Biochemist: What surface does the binder cover on this nucleotidyltransferase from Micrococcales?

The target sequence is MNVPAVTAPGGLAAHREAIRGVLASYGVEAAGVFGSVARGQATDSSDLDLIVQFSPGVERDLIRLGEELSRVAGATVDVVDADVVRERAHRTGVGLSILAETVPL

The starting binder, a 70-residue minibinder, is DEDRLFSFALRQPAILLRQGDDLSPEERVRELIDIFIDELERFGVSEEEVRRLIERLVEYIEREARAAAQ

In silico complex, binder last:
């Protein structure tokens, strides 16, 4: 099957529904893209960086989520918890750049 | 298990700190450790396990520092 790399031009759009399906199965209610893809600097070999908002009360298995996303995307998908990023941005400023550059998945 | 906890607790700070924040090397290590500990606390990890995992983190940081000094 000739699906473009997730970080190549048109690749995110081609994988979006599969990615959203995995996210929904893990209790993620919203997701955004940050990093090189969000900045328009990605190559075919770039990681896909996602920030995810879990619904209240769900088990947050970021490791399995990242593994499953990487499998369906065919590339390394790095996942961070939006609650953690917002907490660190508030406490120390770390993560502010992620929040500023995030675009909706 | 401890290996999975270590990998999980390390992954988020590694990603957060990769973004090129204007932190000194000392500040970056401090933030890495703080976030690592915060994640372990979220999992209810005992003080003894936290101590062991911090020792592993220090070893990891030392290896990364050596690898970066080419």
């Amino acid at each position: 099957m000739n699906v473009p790399a997730v970080t190549a031009p048109g690749g995110l759009a081609a994988h979006r529904e599969a990615i959203r399906g995995v996210l929904a199965s893990y209790g993620v209610e919203a997701a955004g893209v940050f990093g090189s893809v969000a900045r328009g600097q990605a190559t075919d070999s770039s990681d896909l960086d996602l920030i995810v908002q879990f619904s209240p009360g769900v088990e947050r298995d970021l490791i399995r989520l990242g593994e499953e996303l990487s499998r369906v995307a065919g590339a390394t998908v790095d996942v961070v918890d939006a609650d953690v990023v917002r907490e660190r941005a508030h406490r120390t400023g770390v993560g502010l750049s992620i929040l500023a550059e995030t675009v909706p998945l | 298990d401890e290996d999975r906890l270590f990998s999980f607790a390390l992954r988020q700070p590694a990603i957060l700190l990769r973004q090129g924040d204007d932190l000194s090397p000392e500040e970056r290590v401090r933030e890495l450790i703080d976030i690592f500990i915060d994640e372990l606390e979220r999992f209810g990890v005992s003080e003894e396990e936290v101590r062991r995992l911090i020792e592993r983190l220090v070893e990891y940081i030392e290896r990364e520092a050596r690898a970066a000094a080419q």

Structural biologist: Two binder helices and a loop cover a hydrophobic patch that includes the target's Phe34, Leu62, Ile63, Val80 and Val94. Around it lie acidic Asp49 and Asp78 and basic Arg60, Arg88 and Arg91. All structures and binding effects here are computational predictions, not measurements.

Biochemist: Each candidate is compared with the best design so far, the reference. What does L16Y do? Leu16, in the binder's first helix, rests against the target's Val80, Val85, Arg88 and Val94.

Structural biologist: It is predicted to improve binding and becomes the reference. Tyr16 gives up Val80 but reaches the target's Gly95 and Ile98 and hydrogen-bonds to Arg88. A longer ring with a polar tip probably suits this hydrophobic site with its charged edge.

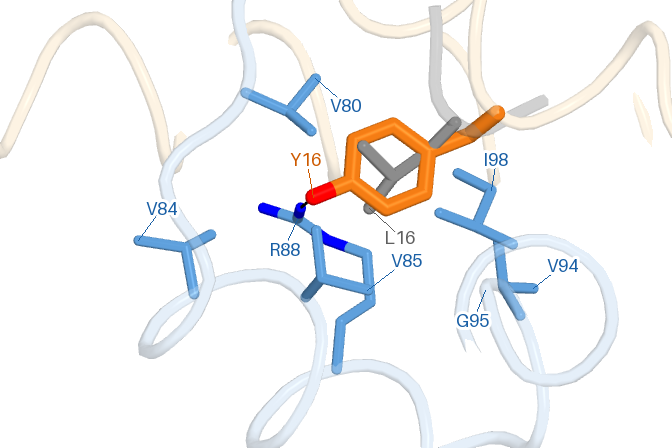
L16Y amid target Val85, Arg88, Val94 and Ile98, with the old side chain gray, the new one orange and target residues blue. Dashes in these pictures mark polar contacts in a single prediction; the text goes by what most predictions agree on, which may be fewer bonds.

Biochemist: What about L17F with I35L? The binder's loop residue Leu17 grazes target Val94, and Ile35, in the second helix, lies against target Arg88.

Structural biologist: Predicted binding is much weaker, and no reliable pose emerges. Both mutations keep hydrophobic character, so shape may matter, but their effects cannot be separated.

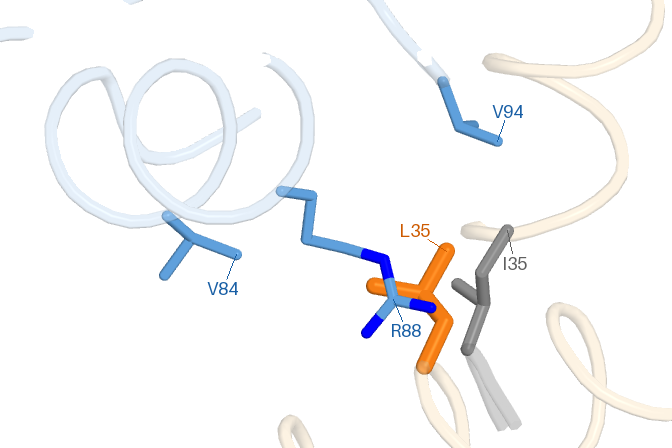
I35L near target Val84, Arg88 and Val94.

Biochemist: And Q12A with E39M? Binder Gln12 brushes target Val79 and Val80, while binder Glu39 forms a salt bridge with Arg88.

Structural biologist: The pair is computed to be unfavorable, with the binder's placement uncertain. Methionine cannot keep the salt bridge, though shortening Gln12 could also contribute.

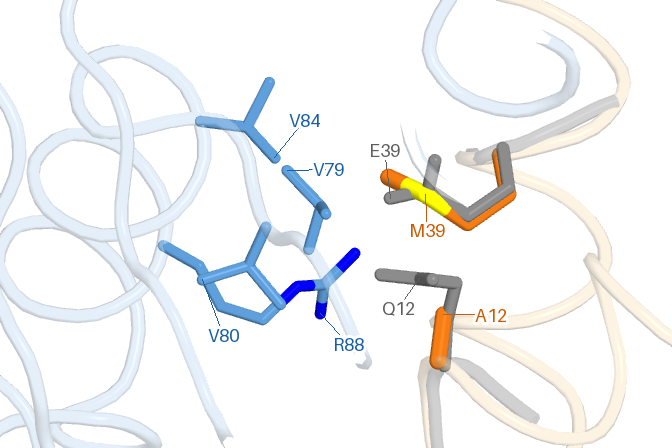
E39M and Q12A with target Val79, Val80, Val84 and Arg88.

Biochemist: Take L5Y with R11P, both in the first helix. Leu5 only skims target Ile63, and Arg11 pairs with target Asp47 and Asp78.

Structural biologist: Together they are predicted to impair binding severely, leaving no dependable pose. Proline removes the charge and can disrupt a helix, a plausible cause, although Tyr5 may share the blame.

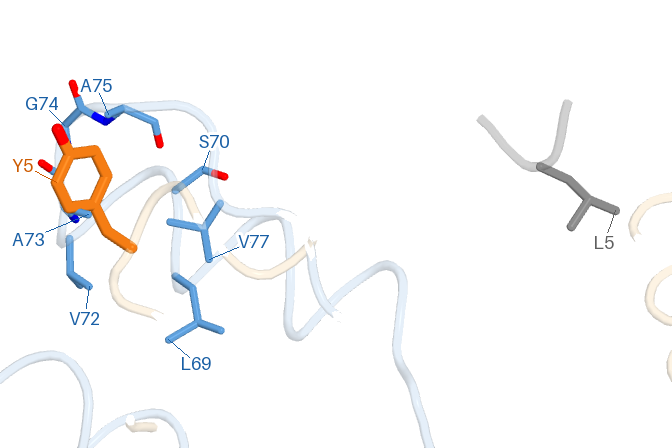
L5Y, with the candidate laid onto the reference's pose, near target Leu69, Ser70, Val72 and Val77.

Biochemist: How does L5P fare alone, at that light contact with target Ile63?

Structural biologist: Predicted binding is weaker. Pro5 still skims Ile63, but binder Tyr16 and Glu39 lose their polar links to target Arg88. A change near the helix's start may shift how the binder sits.

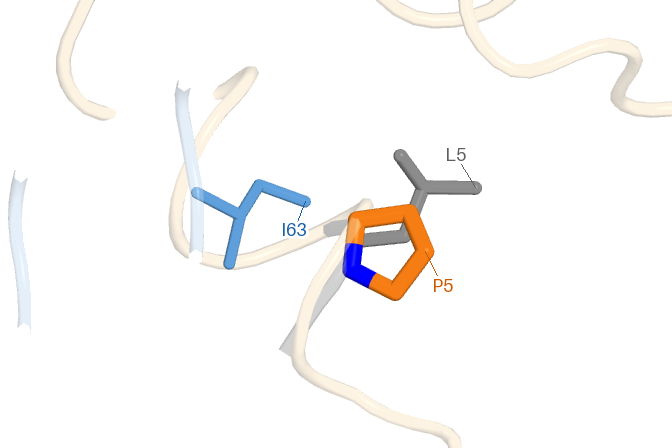
L5P beside target Ile63.

Biochemist: Consider Y16F with R18F. Binder Tyr16 hydrogen-bonds to target Arg88, and Arg18, in the loop, forms salt bridges with target Asp49 and Asp78.

Structural biologist: This combination is computed to be unfavorable, and its pose is unresolved. Phenylalanine supplies neither the hydroxyl nor the charge, so either loss could matter.

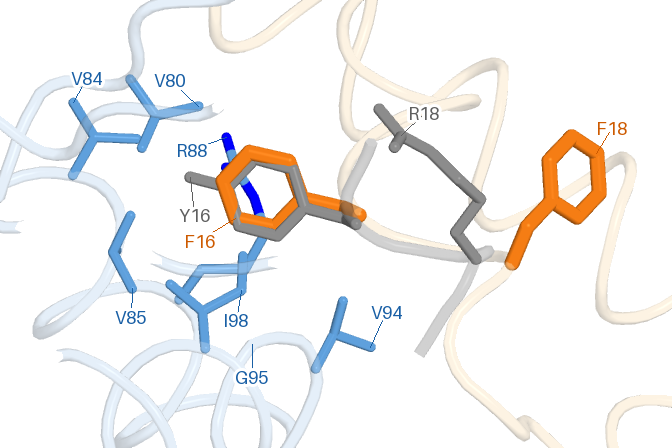
The Y16F and R18F candidate, with target Val85, Arg88, Val94 and Ile98.

Biochemist: What if R18V alone replaces the arginine paired with those aspartates?

Structural biologist: Predicted binding is about the same, so the reference stays. Val18 loses the salt bridges and just reaches target Ser97. Those bridges appear dispensable, which casts suspicion on the missing Tyr16 hydroxyl in the previous candidate, though Phe18's bulk remains a possible cause.

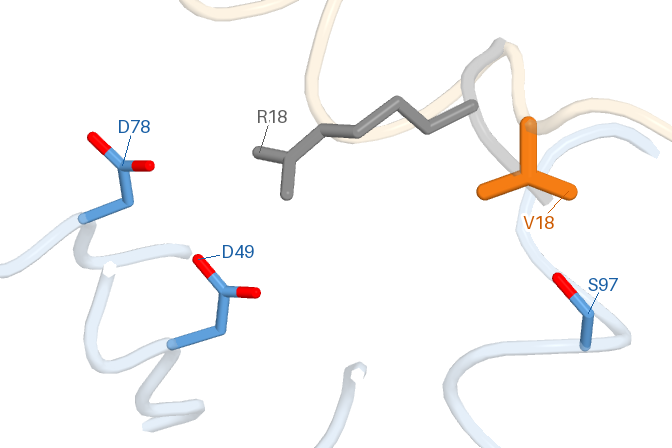
R18V with target Asp49, Asp78 and Ser97.

Biochemist: What of R4A with R42E? Binder Arg4 pairs with target Glu67, while Arg42, in the second helix, leans on target Val84 near the like-charged Arg88.

Structural biologist: They are predicted to impair binding, and no trustworthy pose results. Glu42 might relieve repulsion from Arg88, but could meet the target's Glu87, and Ala4 cannot form a salt bridge. Neither effect is isolated.

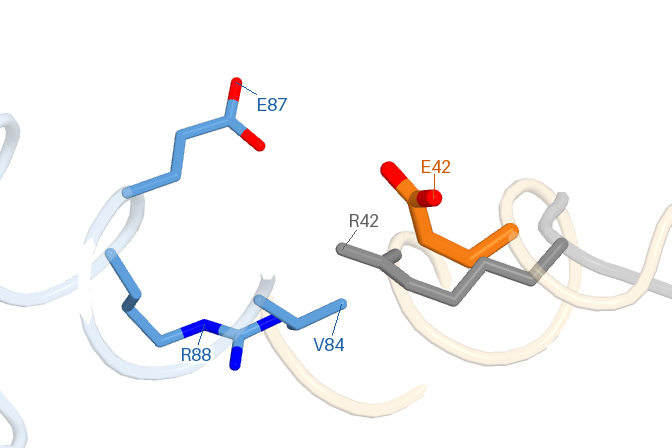
R42E near target Val84, Glu87 and Arg88.

Biochemist: How about I15F? Ile15, in the first helix, nestles against target Phe34, Asp78 and Val80.

Structural biologist: Binding is predicted to be weaker, with no convincing placement. The site probably fits a compact, branched side chain more easily than a rigid ring.

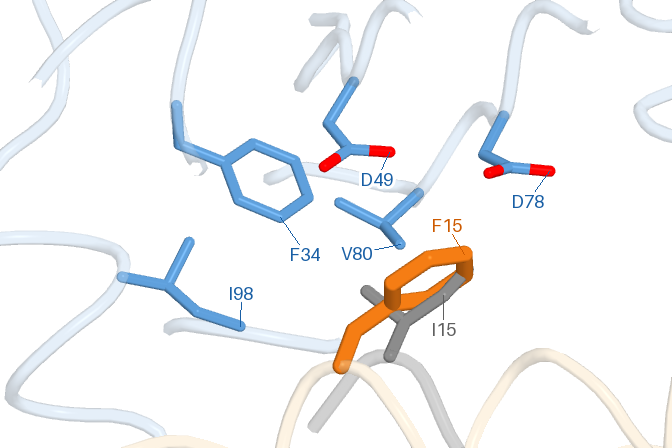
I15F among target Phe34, Asp49, Asp78, Val80 and Ile98.

Biochemist: And Q12L with Y16D? Binder Gln12 lightly touches target Val79 and Val80, and Tyr16 spans Val85, Arg88, Val94, Gly95 and Ile98.

Structural biologist: These are computed to be highly unfavorable, and the pose is uncertain. Aspartate likely sacrifices the ring's packing and puts charge among hydrophobic groups, though Leu12's share is unknown.

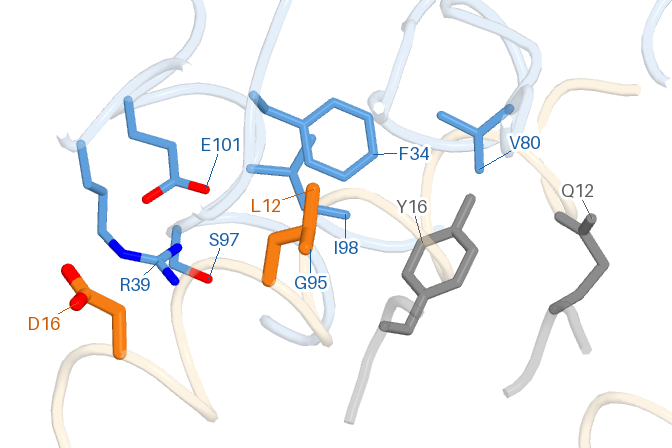
The Y16D and Q12L candidate laid onto the reference's pose, with target Phe34, Val80, Gly95 and Ile98.

Biochemist: What happens with D34E and F43E, in the second helix? Asp34 has no lasting target contact, and Phe43 sits against target Ile63.

Structural biologist: Predicted binding is much stronger, and this candidate becomes the reference. Glu34 forms salt bridges with target Arg88 and Arg91. Glu43 pairs with target Arg60, hydrogen-bonds to the Leu62 backbone and packs against Leu62 and Ile63, despite nearby Asp61. Binder Glu39 also gains Arg60, and Tyr16 reaches Val80. Long acidic side chains seem to suit this arginine-rich edge, but neither mutation can take sole credit.

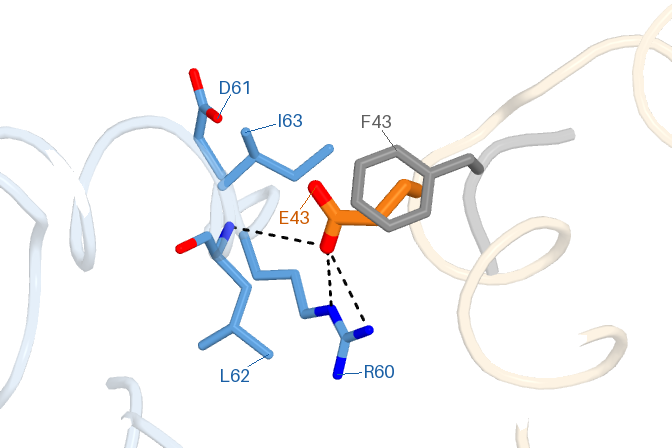
F43E beside target Arg60, Asp61, Leu62 and Ile63.

Biochemist: Against that reference, what does L5I do? Leu5 still only skims target Ile63.

Structural biologist: It is predicted to impair binding. Ile5 keeps the light contact, while binder Glu34 loses target Arg88 and Glu39 loses Arg60. As with proline, the effect seems indirect, perhaps because leucine supports the helix better.

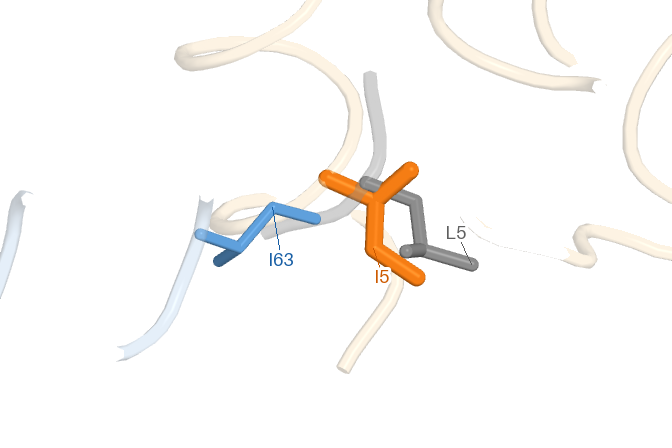
L5I beside target Ile63.

Biochemist: And I15Y, where isoleucine meets target Phe34, Asp78 and Val80?

Structural biologist: Predicted binding is far weaker, without a reliable pose. Together with the phenylalanine result, this suggests too little room for an aromatic ring.

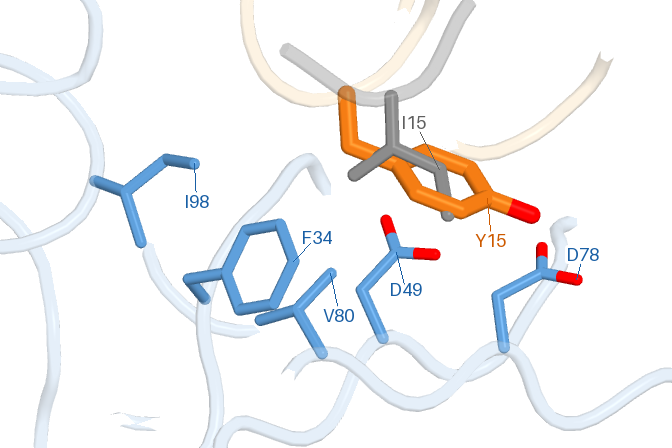
I15Y among target Phe34, Asp49, Asp78, Val80 and Ile98.

Biochemist: What about Q19N? This loop glutamine has no persistent target contact in the reference.

Structural biologist: The mutation is computed to be neutral and is not kept. Asn19 only grazes target Arg39, so either amide probably contributes little.

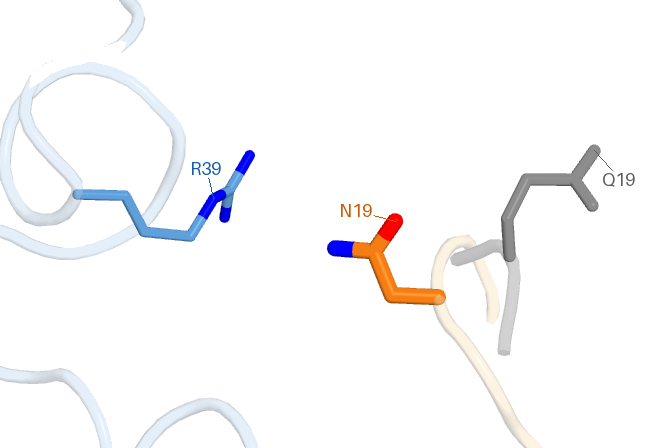
Q19N near target Arg39.

Biochemist: Take A9L with A14L. Neither of these first-helix alanines steadily touches the target.

Structural biologist: The pair is predicted to impair binding greatly. Neither leucine finds the target, and the links from binder Tyr16 to Val80, Glu34 to Arg88 and Glu39 to Arg60 disappear. Added bulk may disturb the binder's own packing, but the contacts leave the cause open.

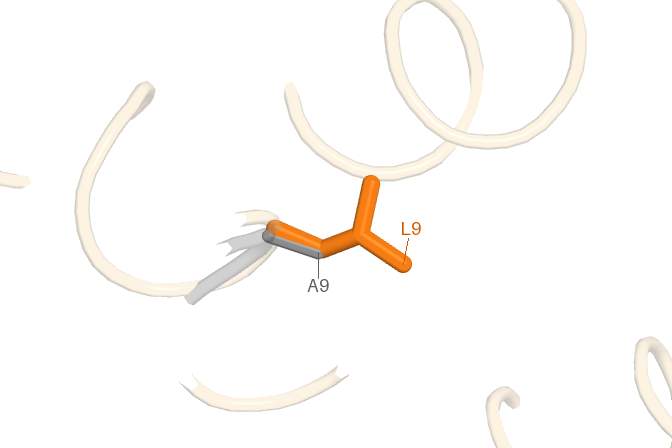
A9L, with no target residue close enough to be drawn.

Biochemist: How do R4E and E31A fare? Binder Arg4 pairs with target Glu67 near the like-charged Arg64, and Glu31, in the second helix, rests on target Val94.

Structural biologist: They are computed to be strongly unfavorable. Glu4 pairs with Arg64 and touches Ile63 but now faces Glu67's negative charge, while Ala31 hardly reaches Val94. Binder Glu34 again loses Arg88, and Glu39 loses Arg60. The charge reversal, the lost packing or both could be responsible.

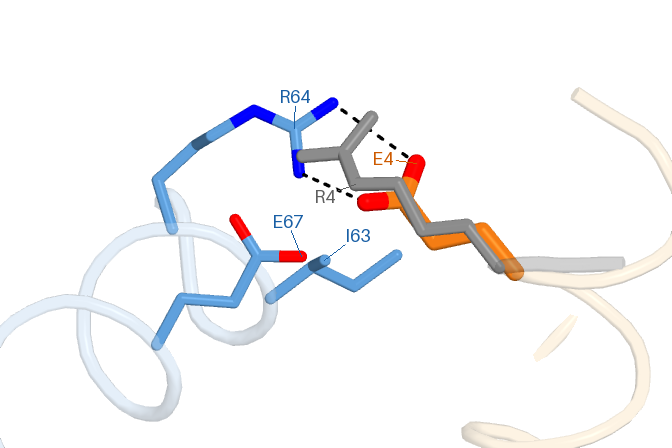
R4E with target Ile63, Arg64 and Glu67.

Biochemist: Which design comes out best overall?

Structural biologist: The one carrying L16Y, D34E and F43E. Its predicted binding is much stronger than the starting binder's, and its interface is modelled with confidence.

Its sequence is DEDRLFSFALRQPAIYLRQGDDLSPEERVRELIEIFIDELEREGVSEEEVRRLIERLVEYIEREARAAAQ

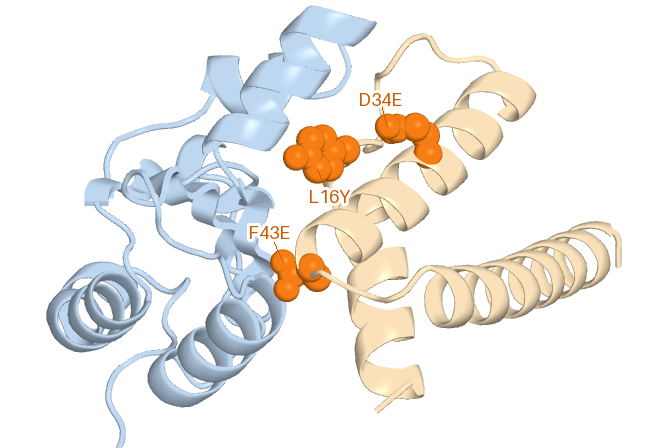
The final complex, with the target pale blue, the binder pale orange and side chains that differ from the start as orange spheres.

Biochemist: So what does this target want from a binder?

Structural biologist: The predictions favor a hydrophobic core flanked by matched charges. In the core, binder Phe8 covers target Leu62 and Ile63, compact Ile15 fits against Phe34 and Val80, and Tyr16 combines broad packing with a hydrogen bond to Arg88. On one flank, the binder's acidic positions 34, 38, 39 and 43 meet target Arg60, Arg88 and Arg91, with glutamates at 34 and 43 favored as a pair. Elsewhere, binder Arg11 meets target Asp47 and Asp78, and Arg4 meets Glu67, though neither arginine is changed alone.

Binder positions 18 and 19 tolerate valine and asparagine, respectively. The predictions argue against aromatic rings at 15, replacing Leu5 with proline or isoleucine, and enlarging Ala9 and Ala14 together. Less certainly, because those mutations come in pairs, they also disfavor giving up Tyr16 or placing proline at 11.